Refining an antibody Fv against a Roseimicrobium PepSY domain-containing protein

Target sequence: MIDPIKALQLALTKSEIDASDATEIVIYKDKVKNLWECSISTKESKQMEPGHIRVQVDEHGARIVEMR

Starting Fv: VH: QVQLVQSGAEVRKPGASVTVSCKTSGYTYDYIGIVWVRQAPGQGLEWMGVIYVGVDEPYFAQKFKGRVTLTRDTSTSTVFMELSSLRSDDTAIYYCARFSFRIVFEDSSSDYAFWGQGTLVTVSS VL: DIVMTQSPLSLPVTPGEAASISCRSSQSLLLTIGFTLLDWYLQKPGQSPQLLIYLGSRRATGVPHRFSGSGSGTEFTLKISRVEAEDVGVYYCMQYFDGLTFGQGTKVEIK

Modelled complex:
Amino acid sequence: MIDPIKALQLALTKSEIDASDATEIVIYKDKVKNLWECSISTKESKQMEPGHIRVQVDEHGARIVEMR
Amino acid sequence: QVQLVQSGAEVRKPGASVTVSCKTSGYTYDYIGIVWVRQAPGQGLEWMGVIYVGVDEPYFAQKFKGRVTLTRDTSTSTVFMELSSLRSDDTAIYYCARFSFRIVFEDSSSDYAFWGQGTLVTVSS
Amino acid sequence: DIVMTQSPLSLPVTPGEAASISCRSSQSLLLTIGFTLLDWYLQKPGQSPQLLIYLGSRRATGVPHRFSGSGSGTEFTLKISRVEAEDVGVYYCMQYFDGLTFGQGTKVEIK
Repeated sequence: MIDPIKALQLALTKSEIDASDATEIVIYKDKVKNLWECSISTKESKQMEPGHIRVQVDEHGARIVEMR
Repeated sequence: QVQLVQSGAEVRKPGASVTVSCKTSGYTYDYIGIVWVRQAPGQGLEWMGVIYVGVDEPYFAQKFKGRVTLTRDTSTSTVFMELSSLRSDDTAIYYCARFSFRIVFEDSSSDYAFWGQGTLVTVSS
Repeated sequence: DIVMTQSPLSLPVTPGEAASISCRSSQSLLLTIGFTLLDWYLQKPGQSPQLLIYLGSRRATGVPHRFSGSGSGTEFTLKISRVEAEDVGVYYCMQYFDGLTFGQGTKVEIK
């Protein structure tokens, strides 16, 4: 199992969001799917639905998740 | 309001073990881990280890491997730190701290880090 | 473990004077996209540590603007533009790039 600090690093890198643009970051463990969920918001993304960019991280890597 | 409450002061003799508890309350998000840090009299902060939510094994600083055990009781939201084979230089205040990676940059209401009140452990003959 | 080295270890200051504290890491704490995984904490006498700066440069809730953090991938600076009596205590940098390790601390005191 990947630790949450490494998961955060992978999610931030995968998102390609520059640190200067980020307005909120949340990471937590999804116990059902056994993965880390990272939500990253910017001023631009908060004006759009769903208001953030969502990245899931497990032992196989980081993936941006489309919200529909 | 998030609060970390630690167990009371302890006195031990060299060679014994001690356990310090850390209970969290007022939690609004799943935290990702409880960090343990100690501070000997007149000294700086020294990381001991961390126990993460959803990760089976704690991570320890090299200095403490083999002597520190971290466990949790999820039903009471309590983490336990046990330090074994105590020596006089283990006399310190032991802190738990909760870190959440919920970081809000736009307003100043971030719940990034909270620390317990500290637990004095005295090791003397 | 990533080693964090602070200087100076003791910093006597006159109120109203600027103060500068340096922290060096044994490896880069910078993610490619600009996030720096370094915090600054202040431990006032008799208190638990409190967060001042996170992600290298962002002020925590309620922290006065006289505190600022800056730095590159391995070298970091905390500045206090005008030291006040309430700023005395021990300042620590902490990295969370790999594990969690602290610098030795810098004791700021009024001379």

The site on this PepSY domain-containing protein combines a helical face, including Pro4, Ile5, Gln9 and Leu12, with a strand running from Thr23 to Lys29. The antibody's CDR-H3 loop pairs with that strand through backbone hydrogen bonds, while its light chain mainly covers the helical face.

Antibody residues are marked HC (heavy chain) or LC (light chain), and unmarked residues belong to the target. Numbering is sequential along each chain. Every structure and binding effect here is computed rather than measured. Each mutant is made from, and compared with, the best design so far, called the reference.

Problem: HC Gly54 only grazes Lys29. What follows from HC Gly54 to Asp?

Solution: Predicted affinity is essentially unchanged, so the starting design remains the reference. The aspartate lies against Lys29 and forms a salt bridge with Lys31. The cost of stripping water from these charges may offset their attraction.

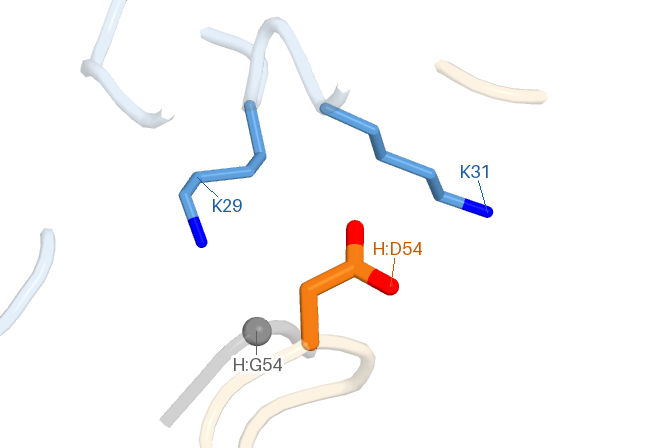
HC Gly54 to Asp beside Lys29 and Lys31, with the old residue gray, the new one orange and target residues blue. Only one of the repeated predictions is pictured each time, with dashes for its possible hydrogen bonds; the text counts only contacts that most of the models share.

Problem: HC Phe105 rests on Ala22, Thr23 and Ile25, and LC Tyr96 on Ile5. How does HC Phe105 to Leu with LC Tyr96 to Phe fare?

Solution: The mutant outperforms in silico and becomes the reference. Both positions keep their partners, and HC Glu106 gains a backbone hydrogen bond with Thr23. Trimmer nonpolar side chains may fit better, though neither replacement can be credited alone.

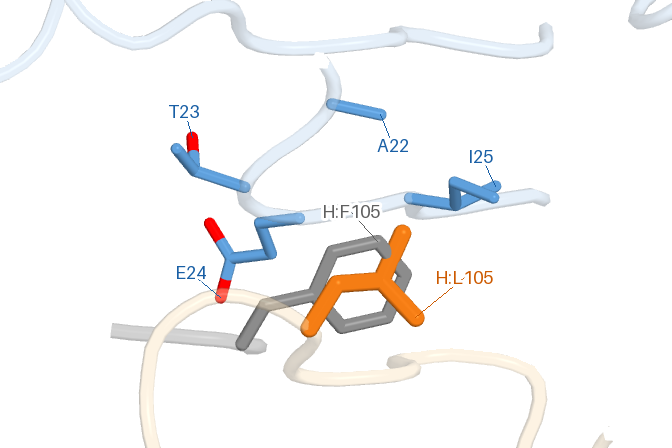
HC Phe105 to Leu beside Ala22, Thr23 and Ile25.

Problem: HC Arg102 touches Val26 and forms a salt bridge with Glu24, while LC Leu37 meets Gln9. What do HC Arg102 to Met and LC Leu37 to Gln do?

Solution: Predicted affinity decreases sharply, and the complex cannot be modelled reliably. Losing the charge opposite Glu24 is a plausible cause, but the light-chain replacement may contribute.

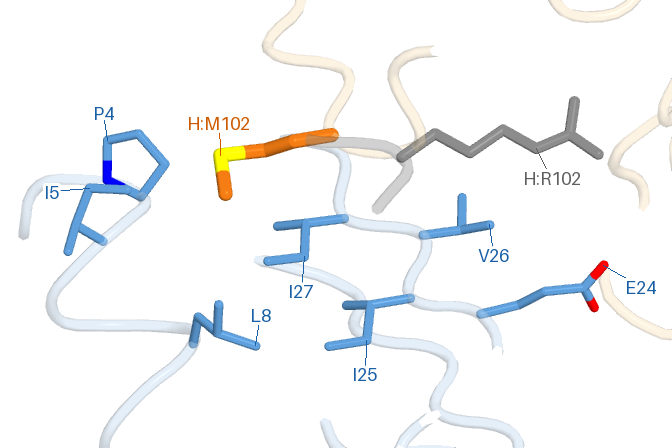
HC Arg102 to Met near Glu24 and Val26.

Problem: HC Leu105 covers Ala22, Thr23 and Ile25, and HC Glu106 bonds to Thr23. What about HC Leu105 to Val with HC Glu106 to His?

Solution: This is expected to be a much weaker binder. Valine reaches only Thr23, histidine finds no steady partner, and both lose the backbone bonds to Thr23. This end of the strand pairing probably loosens.

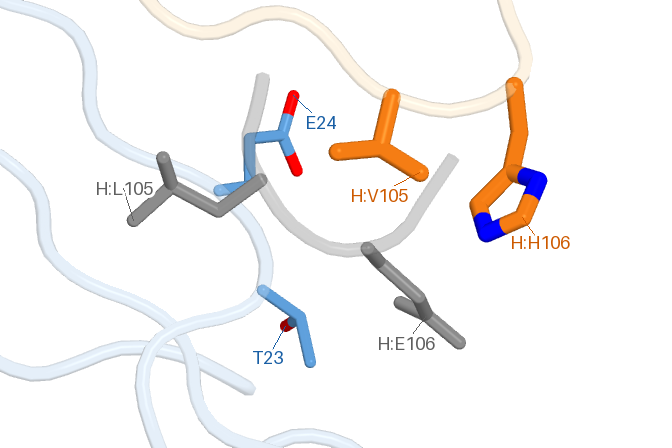
HC Leu105 to Val and HC Glu106 to His near Thr23 and Glu24, with the old binder overlaid on the new pose.

Problem: HC Ile32 touches Pro4, and HC Leu105 sits against Ala22, Thr23 and Ile25. How do HC Ile32 to Asp and HC Leu105 to Phe affect binding?

Solution: The pair is expected to reduce affinity. Aspartate leaves Pro4, and phenylalanine merely brushes Thr23. Since phenylalanine fitted here in the starting design, its size alone is an unlikely explanation.

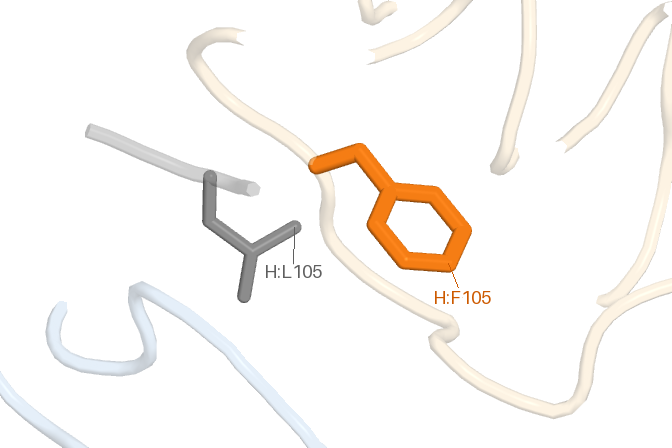
HC Leu105 to Phe, with the old binder overlaid on the new pose and no target residue near enough to draw.

Problem: HC Ile103 pairs with the backbone of Ile25, and LC Phe96 contacts Ile5. What results from HC Ile103 to Val with LC Phe96 to Ala?

Solution: The mutant underperforms badly in silico and yields no trustworthy pose. Both side chains shrink, which may leave hydrophobic space unfilled.

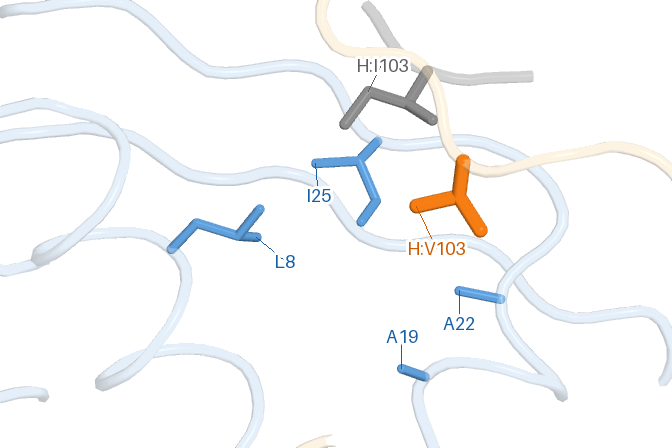
HC Ile103 to Val near Leu8, Ala19, Ala22 and Ile25.

Problem: LC Asp98 forms a salt bridge with Lys6. What does LC Asp98 to Pro do?

Solution: It is predicted to diminish binding. Proline makes no lasting target contact, and some heavy-chain hydrogen bonds disappear. The missing charge or a stiffened loop could be responsible.

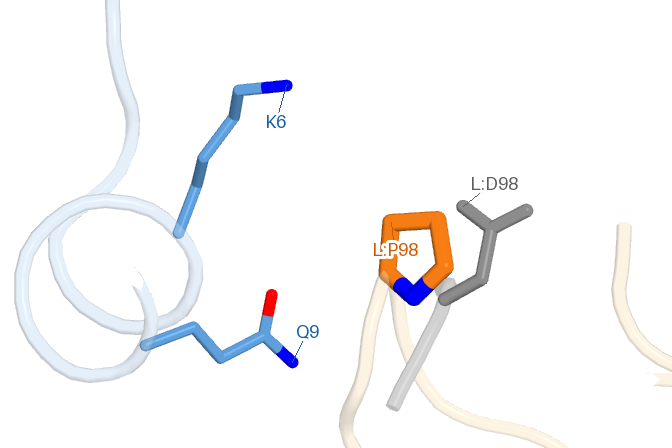
LC Asp98 to Pro beside Lys6 and Gln9.

Problem: HC Phe101 lies against Ile5 and Ile27. How does HC Phe101 to Tyr compare?

Solution: Predicted affinity decreases. Tyrosine keeps the backbone bond to Ile27 but packs against Val26 instead of the isoleucines. Its hydroxyl probably suits these nonpolar surroundings poorly.

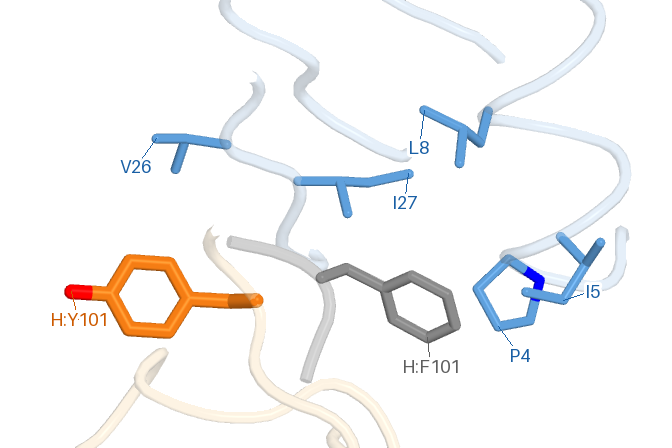
HC Phe101 to Tyr near Ile5, Val26 and Ile27.

Problem: HC Tyr52 touches Asp3 and Pro4, HC Gly54 now has a backbone hydrogen bond to Lys29, and LC Leu100 has no steady partner. What comes of HC Tyr52 to Phe, HC Gly54 to Asp and LC Leu100 to Ile?

Solution: Together they are expected to enhance affinity, giving a new reference. HC Phe52 settles against Pro4, Tyr28 and Trp36, LC Ile100 reaches Ile5, and HC Asp54 holds no stable contact. Better hydrophobic packing is the likely reason, especially as the aspartate alone made little difference earlier.

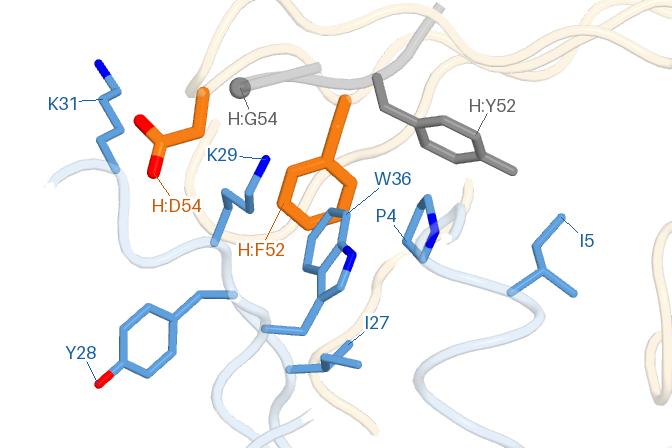
HC Tyr52 to Phe and HC Gly54 to Asp near Pro4, Tyr28, Lys29 and Trp36.

Problem: LC Phe97 packs against Gln9 and bonds to it through its backbone. What is the effect of LC Phe97 to Arg?

Solution: Predicted affinity decreases steeply. The hydrogen bond survives but the packing goes, and HC Phe52 loses Tyr28 and Trp36. The ring may help seat the Fv in a way that flexible, charged arginine cannot.

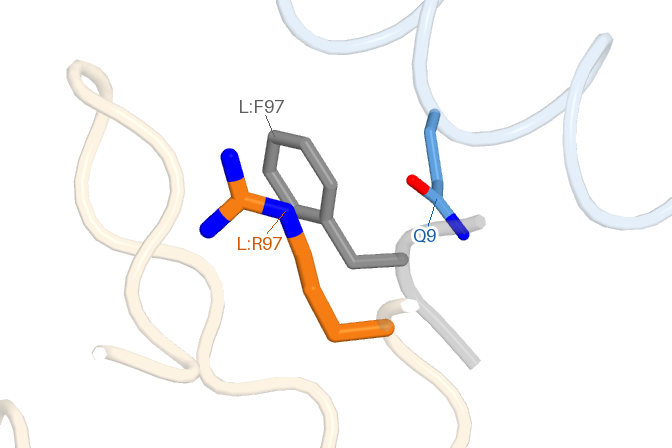
LC Phe97 to Arg beside Gln9.

Problem: HC Ser110 and LC Thr32 lack steady target contacts, while LC Phe97 meets Gln9. What happens with HC Ser110 to Asp, LC Thr32 to Val and LC Phe97 to Arg?

Solution: A far weaker binder is expected, with a pose too uncertain to interpret. The arginine could account for this by itself, so the other replacements cannot be judged.

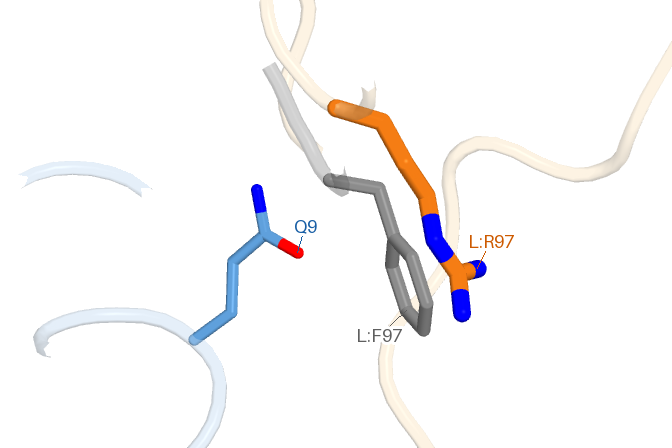
LC Phe97 to Arg, shown with Gln9.

Problem: HC Val104 just skims Thr23 and Glu24. How does HC Val104 to Lys fare?

Solution: It is predicted to boost binding, and this mutant becomes the reference. The longer side chain lies against Glu24. Opposite charges probably help, although no salt bridge is modelled.

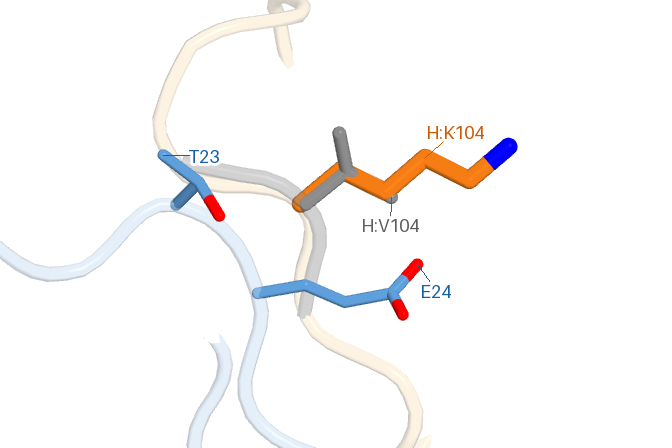
HC Val104 to Lys beside Thr23 and Glu24.

Problem: With HC Lys104 in place, LC Phe97 still rests on Gln9. What does LC Phe97 to Arg do here?

Solution: The mutant underperforms in silico. Arginine again retains only the backbone bond, and LC Asp98 loses its salt bridge with Lys6. New light-chain contacts with Ile5, Gln9 and Ala19 apparently do not compensate.

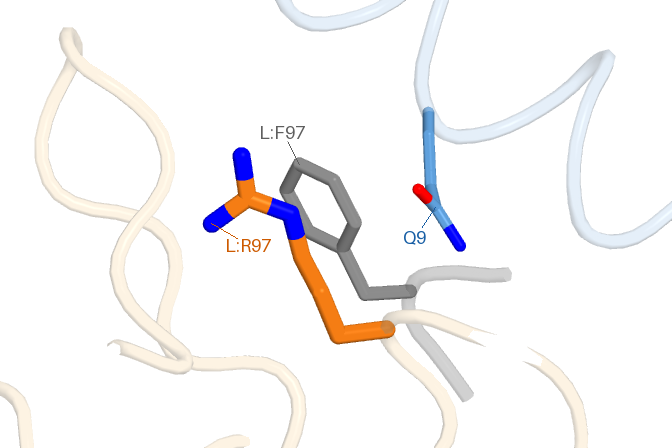
LC Phe97 to Arg next to Gln9.

Problem: HC Phe101 now touches Pro4 and Ile27, while HC Asp30 and LC Thr32 have no steady partners. What about HC Asp30 to Pro, HC Phe101 to Tyr and LC Thr32 to Val?

Solution: The combination is expected to reduce affinity greatly. Valine reaches Thr13 and proline stays unengaged, but tyrosine loses Pro4, and HC Phe52 parts from Tyr28 and Trp36. Tyrosine probably contributes, given its earlier result alone.

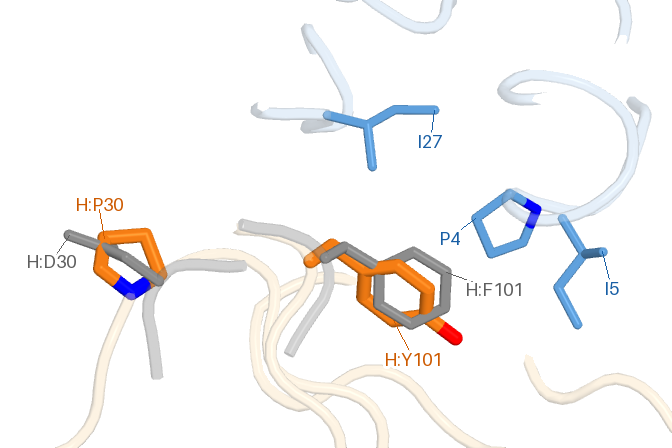
HC Phe101 to Tyr and HC Asp30 to Pro, shown with Pro4, Ile5 and Ile27.

Problem: HC Asp30 makes no lasting target contact, and LC Phe97 lies on Gln9. What follows from HC Asp30 to Pro with LC Phe97 to Arg?

Solution: Predicted affinity decreases sharply. Arginine keeps just the backbone bond, proline gains no partner, and HC Tyr31 and HC Phe52 lose some packing. The drop exceeds that for arginine alone on this reference, suggesting that proline disturbs CDR-H1.

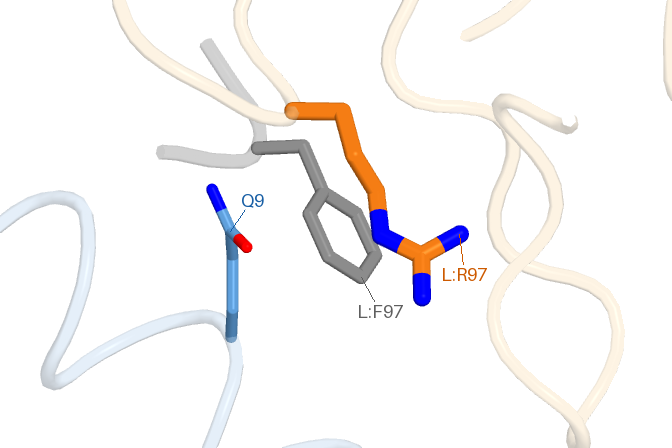
LC Phe97 to Arg, with Gln9 alongside.

The best design overall carries HC Tyr52 to Phe, HC Gly54 to Asp, HC Val104 to Lys, HC Phe105 to Leu, LC Tyr96 to Phe and LC Leu100 to Ile. It is expected to be a much stronger binder than the starting Fv, and its interface is modelled with moderate confidence.

Final Fv: VH: QVQLVQSGAEVRKPGASVTVSCKTSGYTYDYIGIVWVRQAPGQGLEWMGVIFVDVDEPYFAQKFKGRVTLTRDTSTSTVFMELSSLRSDDTAIYYCARFSFRIKLEDSSSDYAFWGQGTLVTVSS VL: DIVMTQSPLSLPVTPGEAASISCRSSQSLLLTIGFTLLDWYLQKPGQSPQLLIYLGSRRATGVPHRFSGSGSGTEFTLKISRVEAEDVGVYYCMQFFDGITFGQGTKVEIK

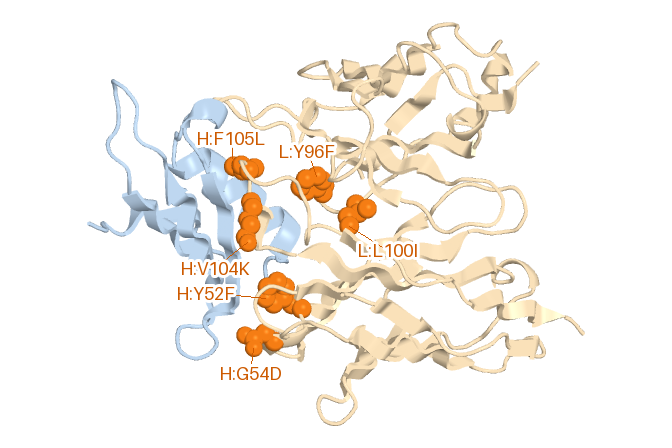
The final complex, with the target pale blue, the binder pale orange and side chains that differ from the start as orange spheres.

Along the target's strand, the predictions favor backbone pairing of HC Phe101, HC Ile103 and HC Leu105 with Ile27, Ile25 and Thr23, with the positive HC Arg102 and HC Lys104 facing Glu24. On the helical face, they favor the ring of LC Phe97 against Gln9 and acidic LC Asp98 opposite Lys6. Around Pro4, Ile5 and Trp36, they lean toward nonpolar HC Phe52, LC Phe96 and LC Ile100, though these, like HC Leu105, arrived alongside other replacements.

The predictions argue against HC Tyr101, LC Arg97 and LC Pro98. Less certainly, since the evidence comes from combinations, they also discourage HC Pro30, HC Asp32, removing the charge of HC Arg102, and shrinking HC Ile103, HC Leu105 or LC Phe96.